# Mutating a nanobody against a DUF6916 domain protein

The nanobody covered a strand of its target, the arginine-bearing loop that follows it and part of a neighbouring helix, a surface that mixes charged and hydrophobic side chains. The target was a DUF6916 domain-containing protein from Alphaproteobacteria.

Target sequence: MNERLLQIEDFKPHVGEIVRFKGTRFAFPLDRIISDRRRLPKGAKRRPFILIFRGAKEREHLPDGIYECEIEGGPTHQIYVNPIHTPEPEWQEYQAVFT

Starting nanobody: EVQLVESGGGLVQAGDSLRLSCTASGRTVSDDAVAWFRQAPGKEREFVSVIDVEFGYIDYADSVRGRFSISADSAKNTVYLQMNSLKPEDTAVYYCAVNTGWIYFGRHPPRDYDHWGQGTQVTVSS

Predicted starting complex, target first:
């Protein structure tokens, strides 16, 4: 990111809100956030976390890439996003990993 | 070994209140994301509420928001679900569940939880 280092706190209030992927037709709720509770390594600049977005399963999916993500009621961020294996057949999930 | 024991279920009438308890052993409830799920006959398990004490996070399913309240008592290692204004559609077996070692924000599916209680029946008659 070109601004300050994004933290889990930047996304926590937006869980459940729709995120639009600018330049695409895709918009998905930020379904949940996953983070490891283990003690941070010495010198770590942030606690690692993963955003999970969940959309309806369609013929097309959002390809992996960097997107300008507009959070409903919040700011816009440039985020690398990729699809992930989704066991439920009616959904396609996507992740954004912040280390 | 992690064990979760739910209690407080019963038969009540619509409009009544009930408080469920989930008492943990083998883990401290303030160290984990602790959730309530419920399962009505013939339906899949559905999310009800979650609390993560360490990170100050609470969420509710839309169907219970404003009626149910989740809280924790760290001294008793217990998570509570206060259920007010109960409706017949709240009838279900209620389960508590934990995810150990991870921070979860949001309405996580059952597969994200690695320890489950045996459940407590709540029946709401009209």
């Amino acid at each position: 990111m070109n601004e300050r280092l994004l933290q889990i706190e930047d996304f926590k209030p937006h869980v459940g809100e729709i995120v639009r992927f600018k330049g695409t037709r895709f918009a998905f709720p930020l379904d949940r956030i996953i983070s490891d509770r283990r003690r941070l390594p010495k010198g770590a600049k942030r606690r690692p976390f993963i955003l999970i977005f969940r959309g309806a399963k369609e013929r097309e999916h959002l390809p992996d890439g960097i997107y300008e993500c507009e959070i409903e009621g919040g700011p816009t961020h440039q985020i690398y996003v990729n699809p992930i294996h989704t066991p439920e057949p009616e959904w396609q999930e996507y992740q954004a990993v912040f280390t | 070994e992690v064990q979760l024991v739910e209690s407080g279920g019963g038969l009540v009438q619509a409009g009544d209140s009930l408080r469920l308890s989930c008492t943990a052993s083998g883990r401290t409830v303030s160290d984990d994301a602790v959730a309530w799920f419920r399962q009505a006959p013939g339906k899949e398990r559905e999310f009800v509420s979650v609390i993560d004490v360490e990170f100050g996070y609470i969420d509710y399913a839309d169907s219970v928001r404003g009626r149910f309240s989740i809280s924790a008592d760290s001294a008793k290692n217990t998570v509570y679900l206060q259920m007010n204004s109960l409706k017949p559609e709240d009838t279900a077996v209620y389960y508590c569940a934990v995810n150990t070692g991870w921070i979860y924000f949001g309405r996580h599916p059952p597969r994200d939880y690695d320890h489950w209680g045996q459940g407590t029946q709540v029946t709401v008659s009209s």

All structures and binding effects here were computed, and none was checked by experiment. Numbering runs sequentially along each chain and follows no antibody scheme.

In the starting model, the binder's CDR3 ran along the target strand, with G101, I103 and F105 making backbone hydrogen bonds to target R37, S35 and I33, respectively. Binder D52 and E54, in CDR2, formed salt bridges with target R37. At each step, a script mutated the incumbent, the best design up to that point.

## Step 1: Y104→L + G106→R

Y104→L + G106→R, both in CDR3, was predicted to impair binding and was dropped. Binder Y104 had rested against target I34, while G106 had just grazed target V15, D31 and R32. The variant could not be placed reliably, so neither mutation could be singled out.

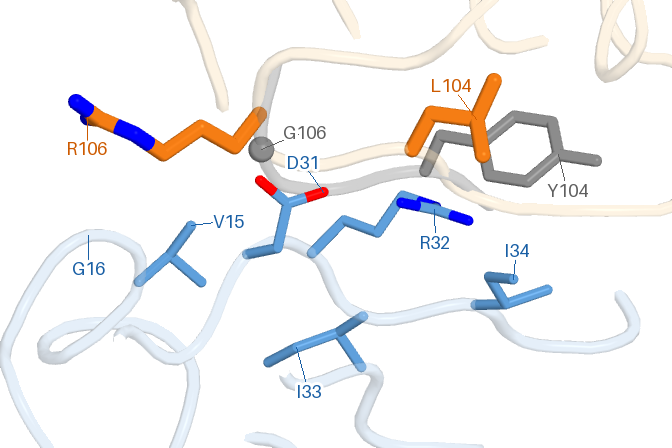
Y104→L and G106→R near target V15, D31, R32 and I34, with old side chains gray, new ones orange and target residues blue. Each close-up shows one of several predicted models, with close polar atoms joined by dashes; the description keeps to bonds found in a majority of the models.

## Step 2: G106→D + R111→F

G106→D + R111→F was expected to give a weaker binder, and the starting design stayed. Binder R111, in CDR3, had packed against target P87 and formed salt bridges with E88 and E93, while lying near the target's like-charged R32 and R54. The variant's position was too uncertain to show what replaced these contacts.

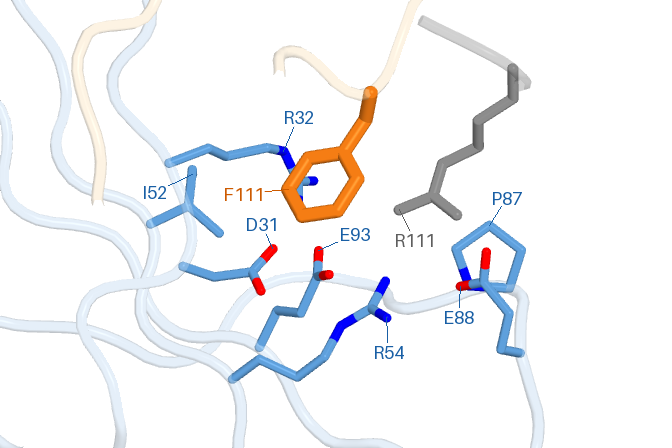
R111→F, laid onto the earlier design's pose, among target R32, R54, P87, E88 and E93.

## Step 3: G106→W + P109→D

Predicted binding fell with G106→W + P109→D, which was discarded. The pair put a large ring in place of the CDR3 glycine and removed a proline that had leaned on target R32. Either might have reshaped the loop, but no dependable pose emerged to check this.

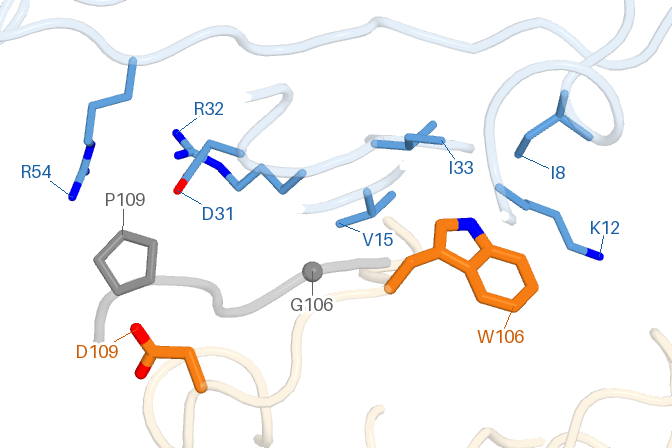
G106→W and P109→D with target V15, D31, R32 and R54.

## Step 4: R111→K

R111→K was predicted to improve binding greatly and became the incumbent. The lysine kept no steady contact with the target, giving up the arginine's salt bridges but also its closeness to target R32 and R54. Meanwhile, binder R107 gained a backbone hydrogen bond and a salt bridge with target D31. Binder Y104 took over from H108 against target R32, and binder W102 lost a hydrogen bond to target R37.

The benefit probably came from CDR3 settling so that R107 could engage. Even a mutation that conserves charge can act through its neighbours.

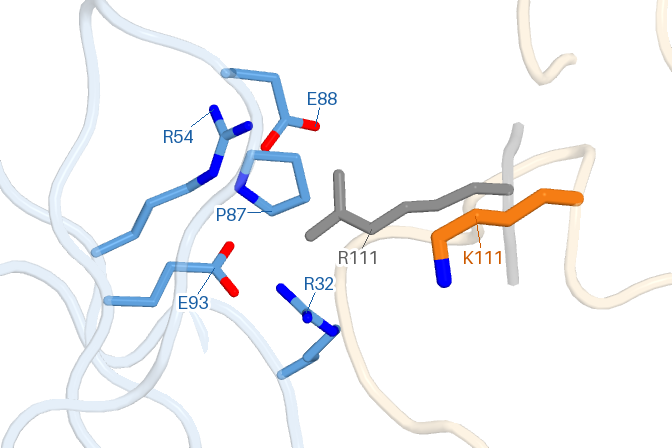
R111→K with target R32, R54, P87, E88 and E93.

## Step 5: A33→Q + F105→I

The A33→Q + F105→I variant was expected to be a stronger binder, and both mutations were carried forward. Binder I105 kept the packing against target I8 and K12 and the backbone bond to I33, though it no longer packed against I33. Binder position 33, in CDR1, only brushed target R37 before and after.

Elsewhere, binder F55 shifted from target R37 to K12, W102 regained its bond to target R37, and Y104 left target R32. Isoleucine may have fitted better beside the helix, but its effect was not separated from the glutamine's.

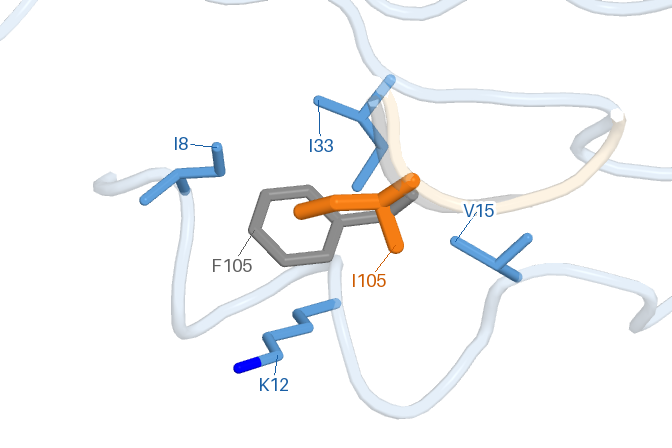
F105→I beside target I8, K12, V15 and I33.

## Step 6: F55→M + R107→S

F55→M + R107→S was predicted to impair binding severely and was rejected. Binder R107 had packed against target D31 and R54 and formed salt bridges with target D31 and E93, despite the nearby positive charges of R32 and R54. Serine still hydrogen-bonded to target D31 but supplied neither charge nor packing. In CDR2, methionine lost the contact with target K12, so both mutations may have contributed.

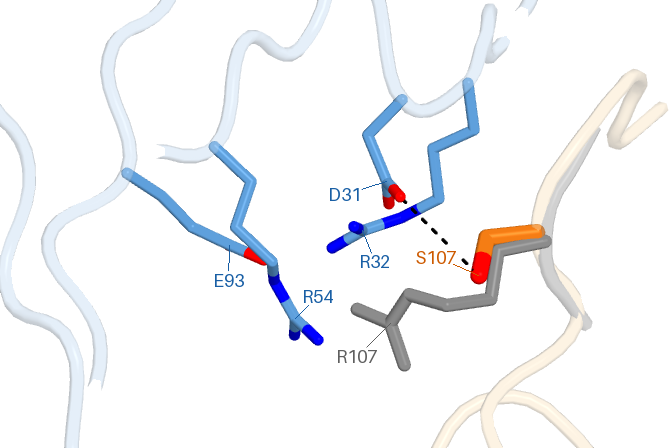
R107→S with target D31, R32, R54 and E93.

## Step 7: G101→E + R107→Y

A much weaker binder was expected from G101→E + R107→Y, and the incumbent stood. Both positions kept their backbone hydrogen bonds, although binder W102 lost its bond to target R37. The tyrosine lay against target R32 and could not replace the arginine's salt bridges, a plausible part of the loss.

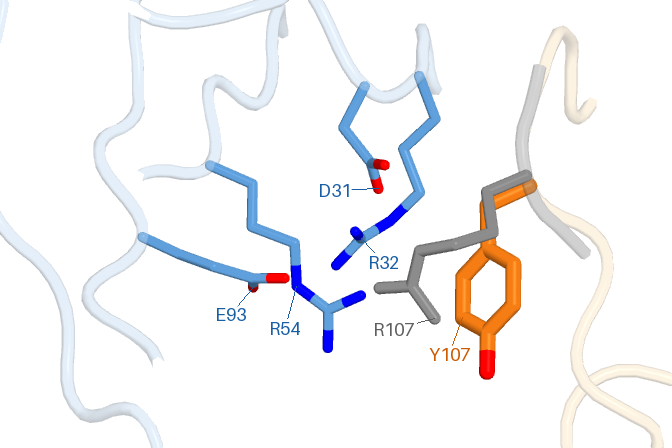
R107→Y near target D31, R32, R54 and E93.

## Step 8: G101→E + I105→D

G101→E + I105→D sharply lowered predicted binding and was set aside. The variant had no trustworthy pose. Binder I105 had nestled against target I8 and K12, where an aspartate would probably pay heavily to shed its water, but the glutamate could have shared the blame.

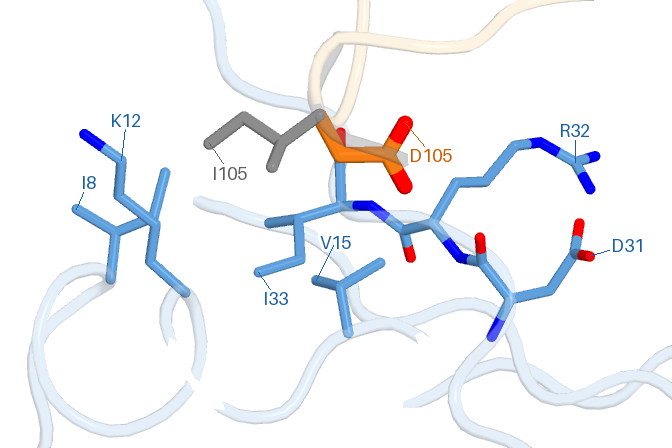
I105→D, laid onto the earlier design's pose, near target I8, K12, V15 and I33.

## Step 9: D32→S + I105→G

D32→S + I105→G was expected to yield a far weaker binder and was not kept. Binder D32, in CDR1, had only skimmed target R37, whereas glycine at 105 removed a side chain that packed against the target helix. The latter seemed the likelier cause, though the variant could not be positioned with confidence.

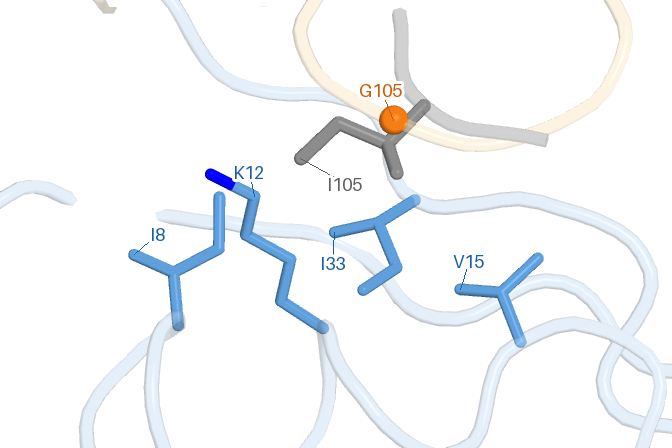
I105→G, laid onto the earlier design's pose, with target I8, K12, V15 and I33.

## Step 10: R107→N

R107→N alone was predicted to impair binding greatly, so the arginine stayed. Asparagine kept the backbone bond and packing with target D31 and made a further hydrogen bond to it. Gone were the salt bridges to target D31 and E93 and the packing against target R54. Neutral hydrogen bonding apparently could not substitute for arginine's charge and reach.

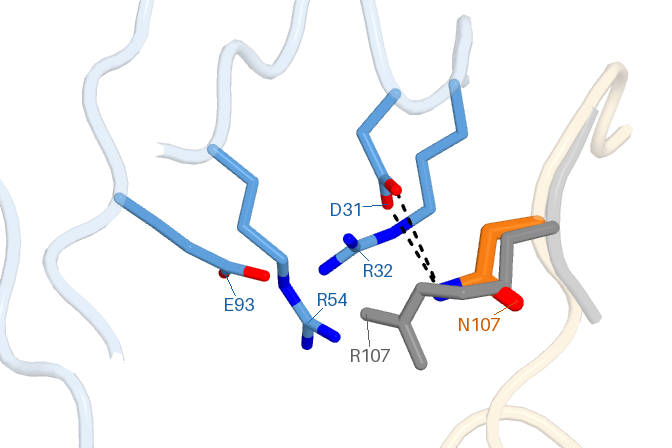
R107→N beside target D31, R32, R54 and E93.

## Step 11: E54→Y + R107→Q

With E54→Y + R107→Q, the nanobody was expected to bind much more weakly, and the pair was dropped. Binder position 54 traded its salt bridge with target R37 for a hydrogen bond to target R47. Glutamine at 107 merely packed against target D31, without even the backbone bond, and binder W102 lost its bond to target R37. Charge pairs thus disappeared at both ends of the strand.

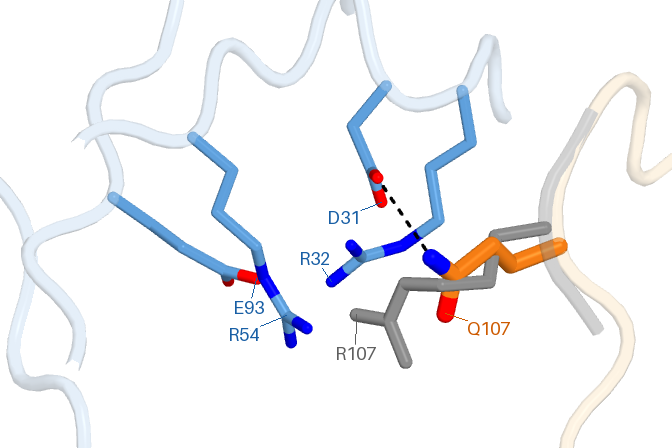
R107→Q with target D31, R32, R54 and E93.

## Step 12: E54→Y + I103→V

E54→Y + I103→V was predicted to impair binding markedly and was discarded. Valine preserved the backbone bond to target S35 and the packing against S35 and R37. Tyrosine lost the salt bridge and hardly reached target R37 or R47. Binder G101 also lost its bond to target R37, and F55 its contact with target K12. This pointed to a loosened hold on R37, without clearing the valine.

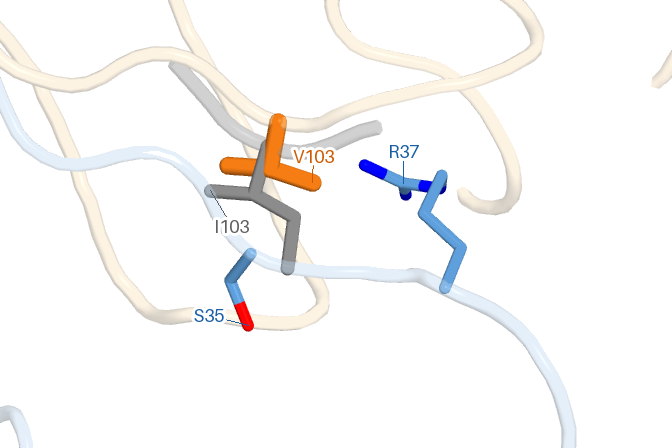
I103→V beside target S35 and R37.

## Step 13: F55→I + Y104→F

F55→I + Y104→F left predicted binding about the same, and the incumbent remained. Phenylalanine lay against target I34 as tyrosine had, suggesting that the hydroxyl added little. Isoleucine at binder position 55 made only glancing contact with target K12, at no evident net cost.

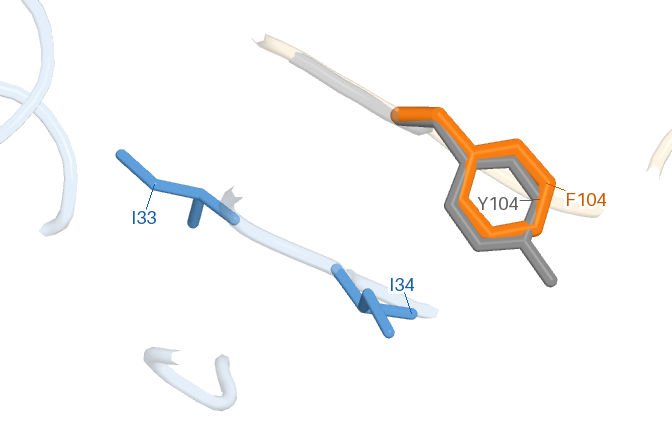
Y104→F beside target I33 and I34.

## Step 14: Y104→R + D112→E

Y104→R + D112→E was expected to make little difference to binding and was not adopted. Arginine exchanged the tyrosine's packing against target I34 for marginal contact with I33 and I34. Binder D112, in CDR3, had by then no stable partner on the target, and the longer glutamate only just reached target R32.

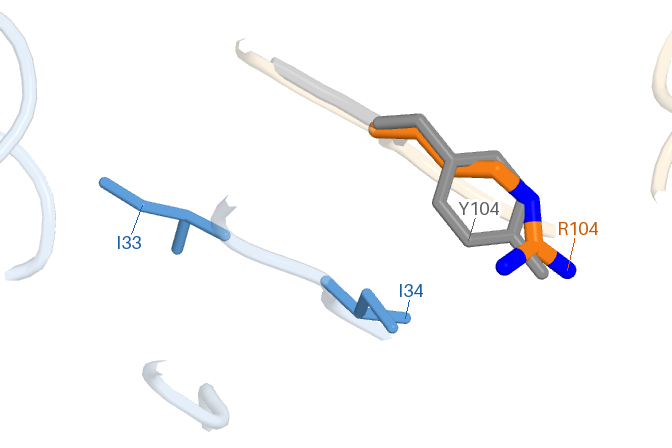
Y104→R near target I33 and I34.

## Step 15: G106→P

G106→P was predicted to impair binding severely, and glycine was retained. No reliable pose was found. Although binder G106 scarcely met target V15, D31 and R32, it sat between I105 and R107, both bonded to the target's backbone. Proline's rigid ring may have prevented the conformation that this pairing needed.

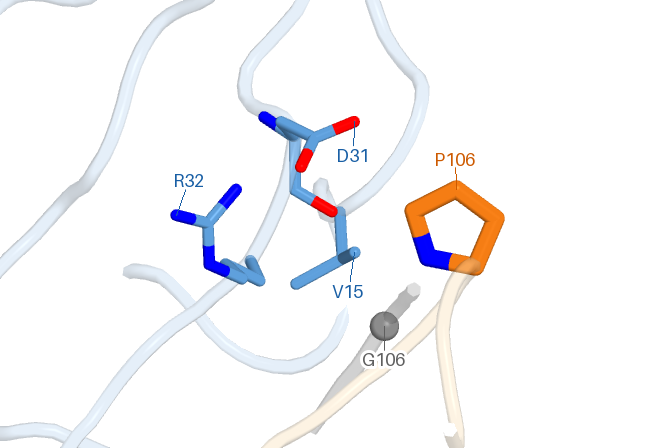
G106→P near target V15, D31 and R32.

## Step 16: I105→S

The I105→S variant was expected to be a much weaker binder and was rejected. Isoleucine had packed against target I8 and K12, whereas serine, like aspartate and glycine earlier, left the complex without a credible pose. This time the mutation stood alone, supporting a need for hydrophobic bulk, which both phenylalanine and isoleucine had provided.

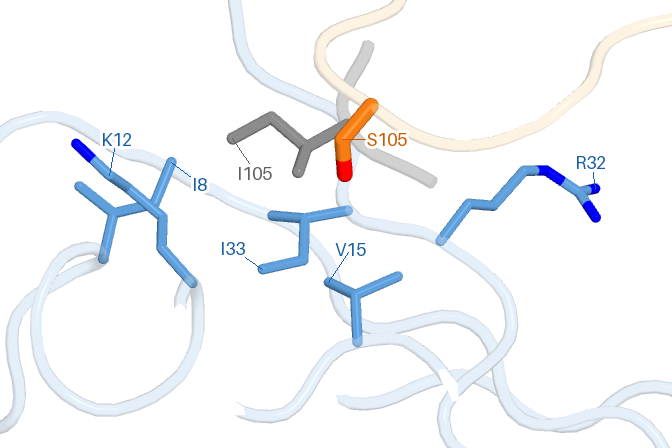
I105→S among target I8, K12, V15 and I33.

## Step 17: Y104→R + P109→G

Y104→R + P109→G was predicted to improve binding and became the incumbent. Binder R104 again only grazed target I33 and I34, and position 109 had no steady target contact as either proline or glycine.

The new contacts arose elsewhere: binder G56 made a backbone hydrogen bond to target K12, binder Y57 packed against that lysine, and I105 reached target V15. Binder R107 lost its salt bridge to target E93. Glycine's flexibility may have let the nanobody seat itself differently.

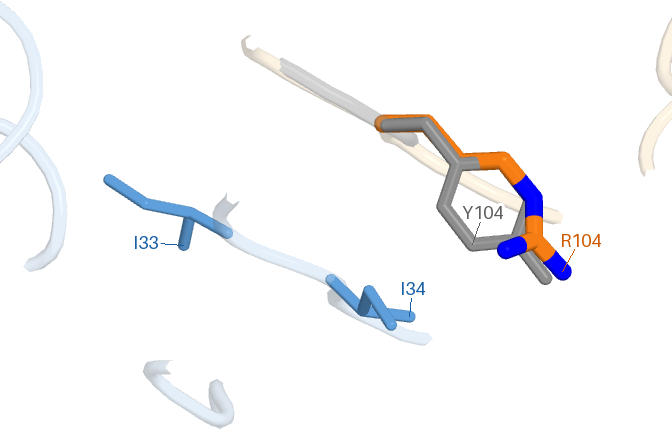
Y104→R with target I33 and I34.

## Step 18: D52→E + R107→F

Far weaker binding was predicted for D52→E + R107→F, which was not carried forward. Glutamate at binder position 52 maintained the salt bridge with target R37. Phenylalanine kept the backbone bond to target D31 and leaned on target R32, but lost the salt bridge, as every replacement of R107 had. Binder G56 and Y57 also let go of target K12.

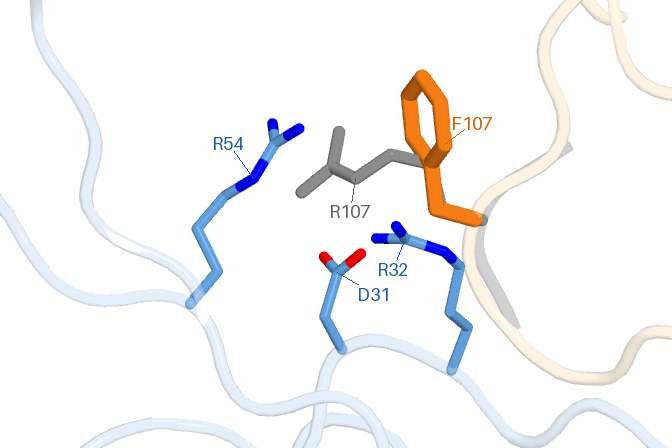
R107→F beside target D31, R32 and R54.

## Step 19: R104→Y

The reversion R104→Y left expected binding essentially unchanged, so the incumbent kept its arginine. Tyrosine restored the packing against target I34, while binder G56 and Y57 lost their contacts with target K12. Since either residue served alongside G109, the gain in step 17 probably came from P109→G and did not depend on those two K12 contacts.

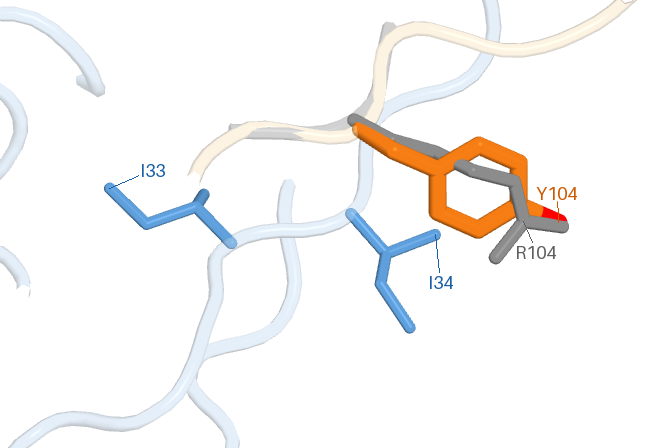
R104→Y next to target I33 and I34.

## The best design: A33→Q + Y104→R + F105→I + P109→G + R111→K

The incumbent from step 17 was the best overall and was expected to be a far stronger binder than the starting nanobody. Its interface was modelled with confidence.

Final sequence: EVQLVESGGGLVQAGDSLRLSCTASGRTVSDDQVAWFRQAPGKEREFVSVIDVEFGYIDYADSVRGRFSISADSAKNTVYLQMNSLKPEDTAVYYCAVNTGWIRIGRHGPKDYDHWGQGTQVTVSS

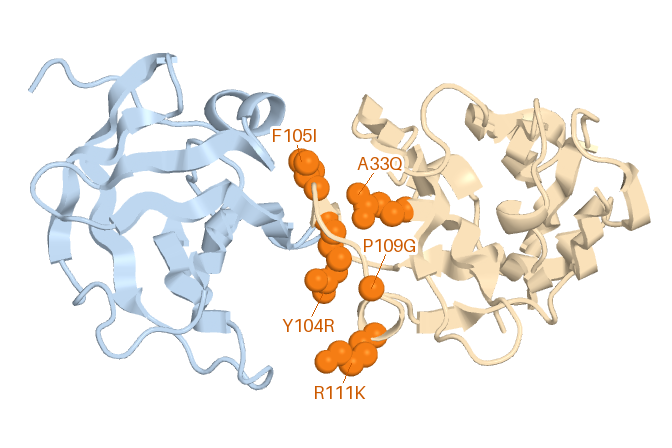
The whole final complex, with the target pale blue, the binder pale orange and the side chains that differ from the start as orange spheres.

## What the target wanted from a binder

The predictions favored a CDR3 paired with the target's backbone, binder positions 101, 103, 105 and 107 bonding to target R37, S35, I33 and D31. The clearest side-chain needs were a sizeable hydrophobic residue at 105, against target I8 and K12, and arginine at 107, salt-bridged to target D31. Glycine was preferred between them: every variant that replaced it fared worse, though only proline was tried alone.

Around target R37, the favored designs kept acidic residues at binder positions 52 and 54, with W102 and I103 packing nearby. That evidence was less direct, since W102 was never mutated and the others changed only in pairs. Binder position 104 tolerated tyrosine, phenylalanine or arginine. Lysine at 111 and probably glycine at 109 helped without steady contacts of their own, perhaps by letting CDR3 settle.

The predictions argued against small or polar residues at binder position 105, proline at 106, uncharged residues at 107 and, less certainly, giving up the acid at 54.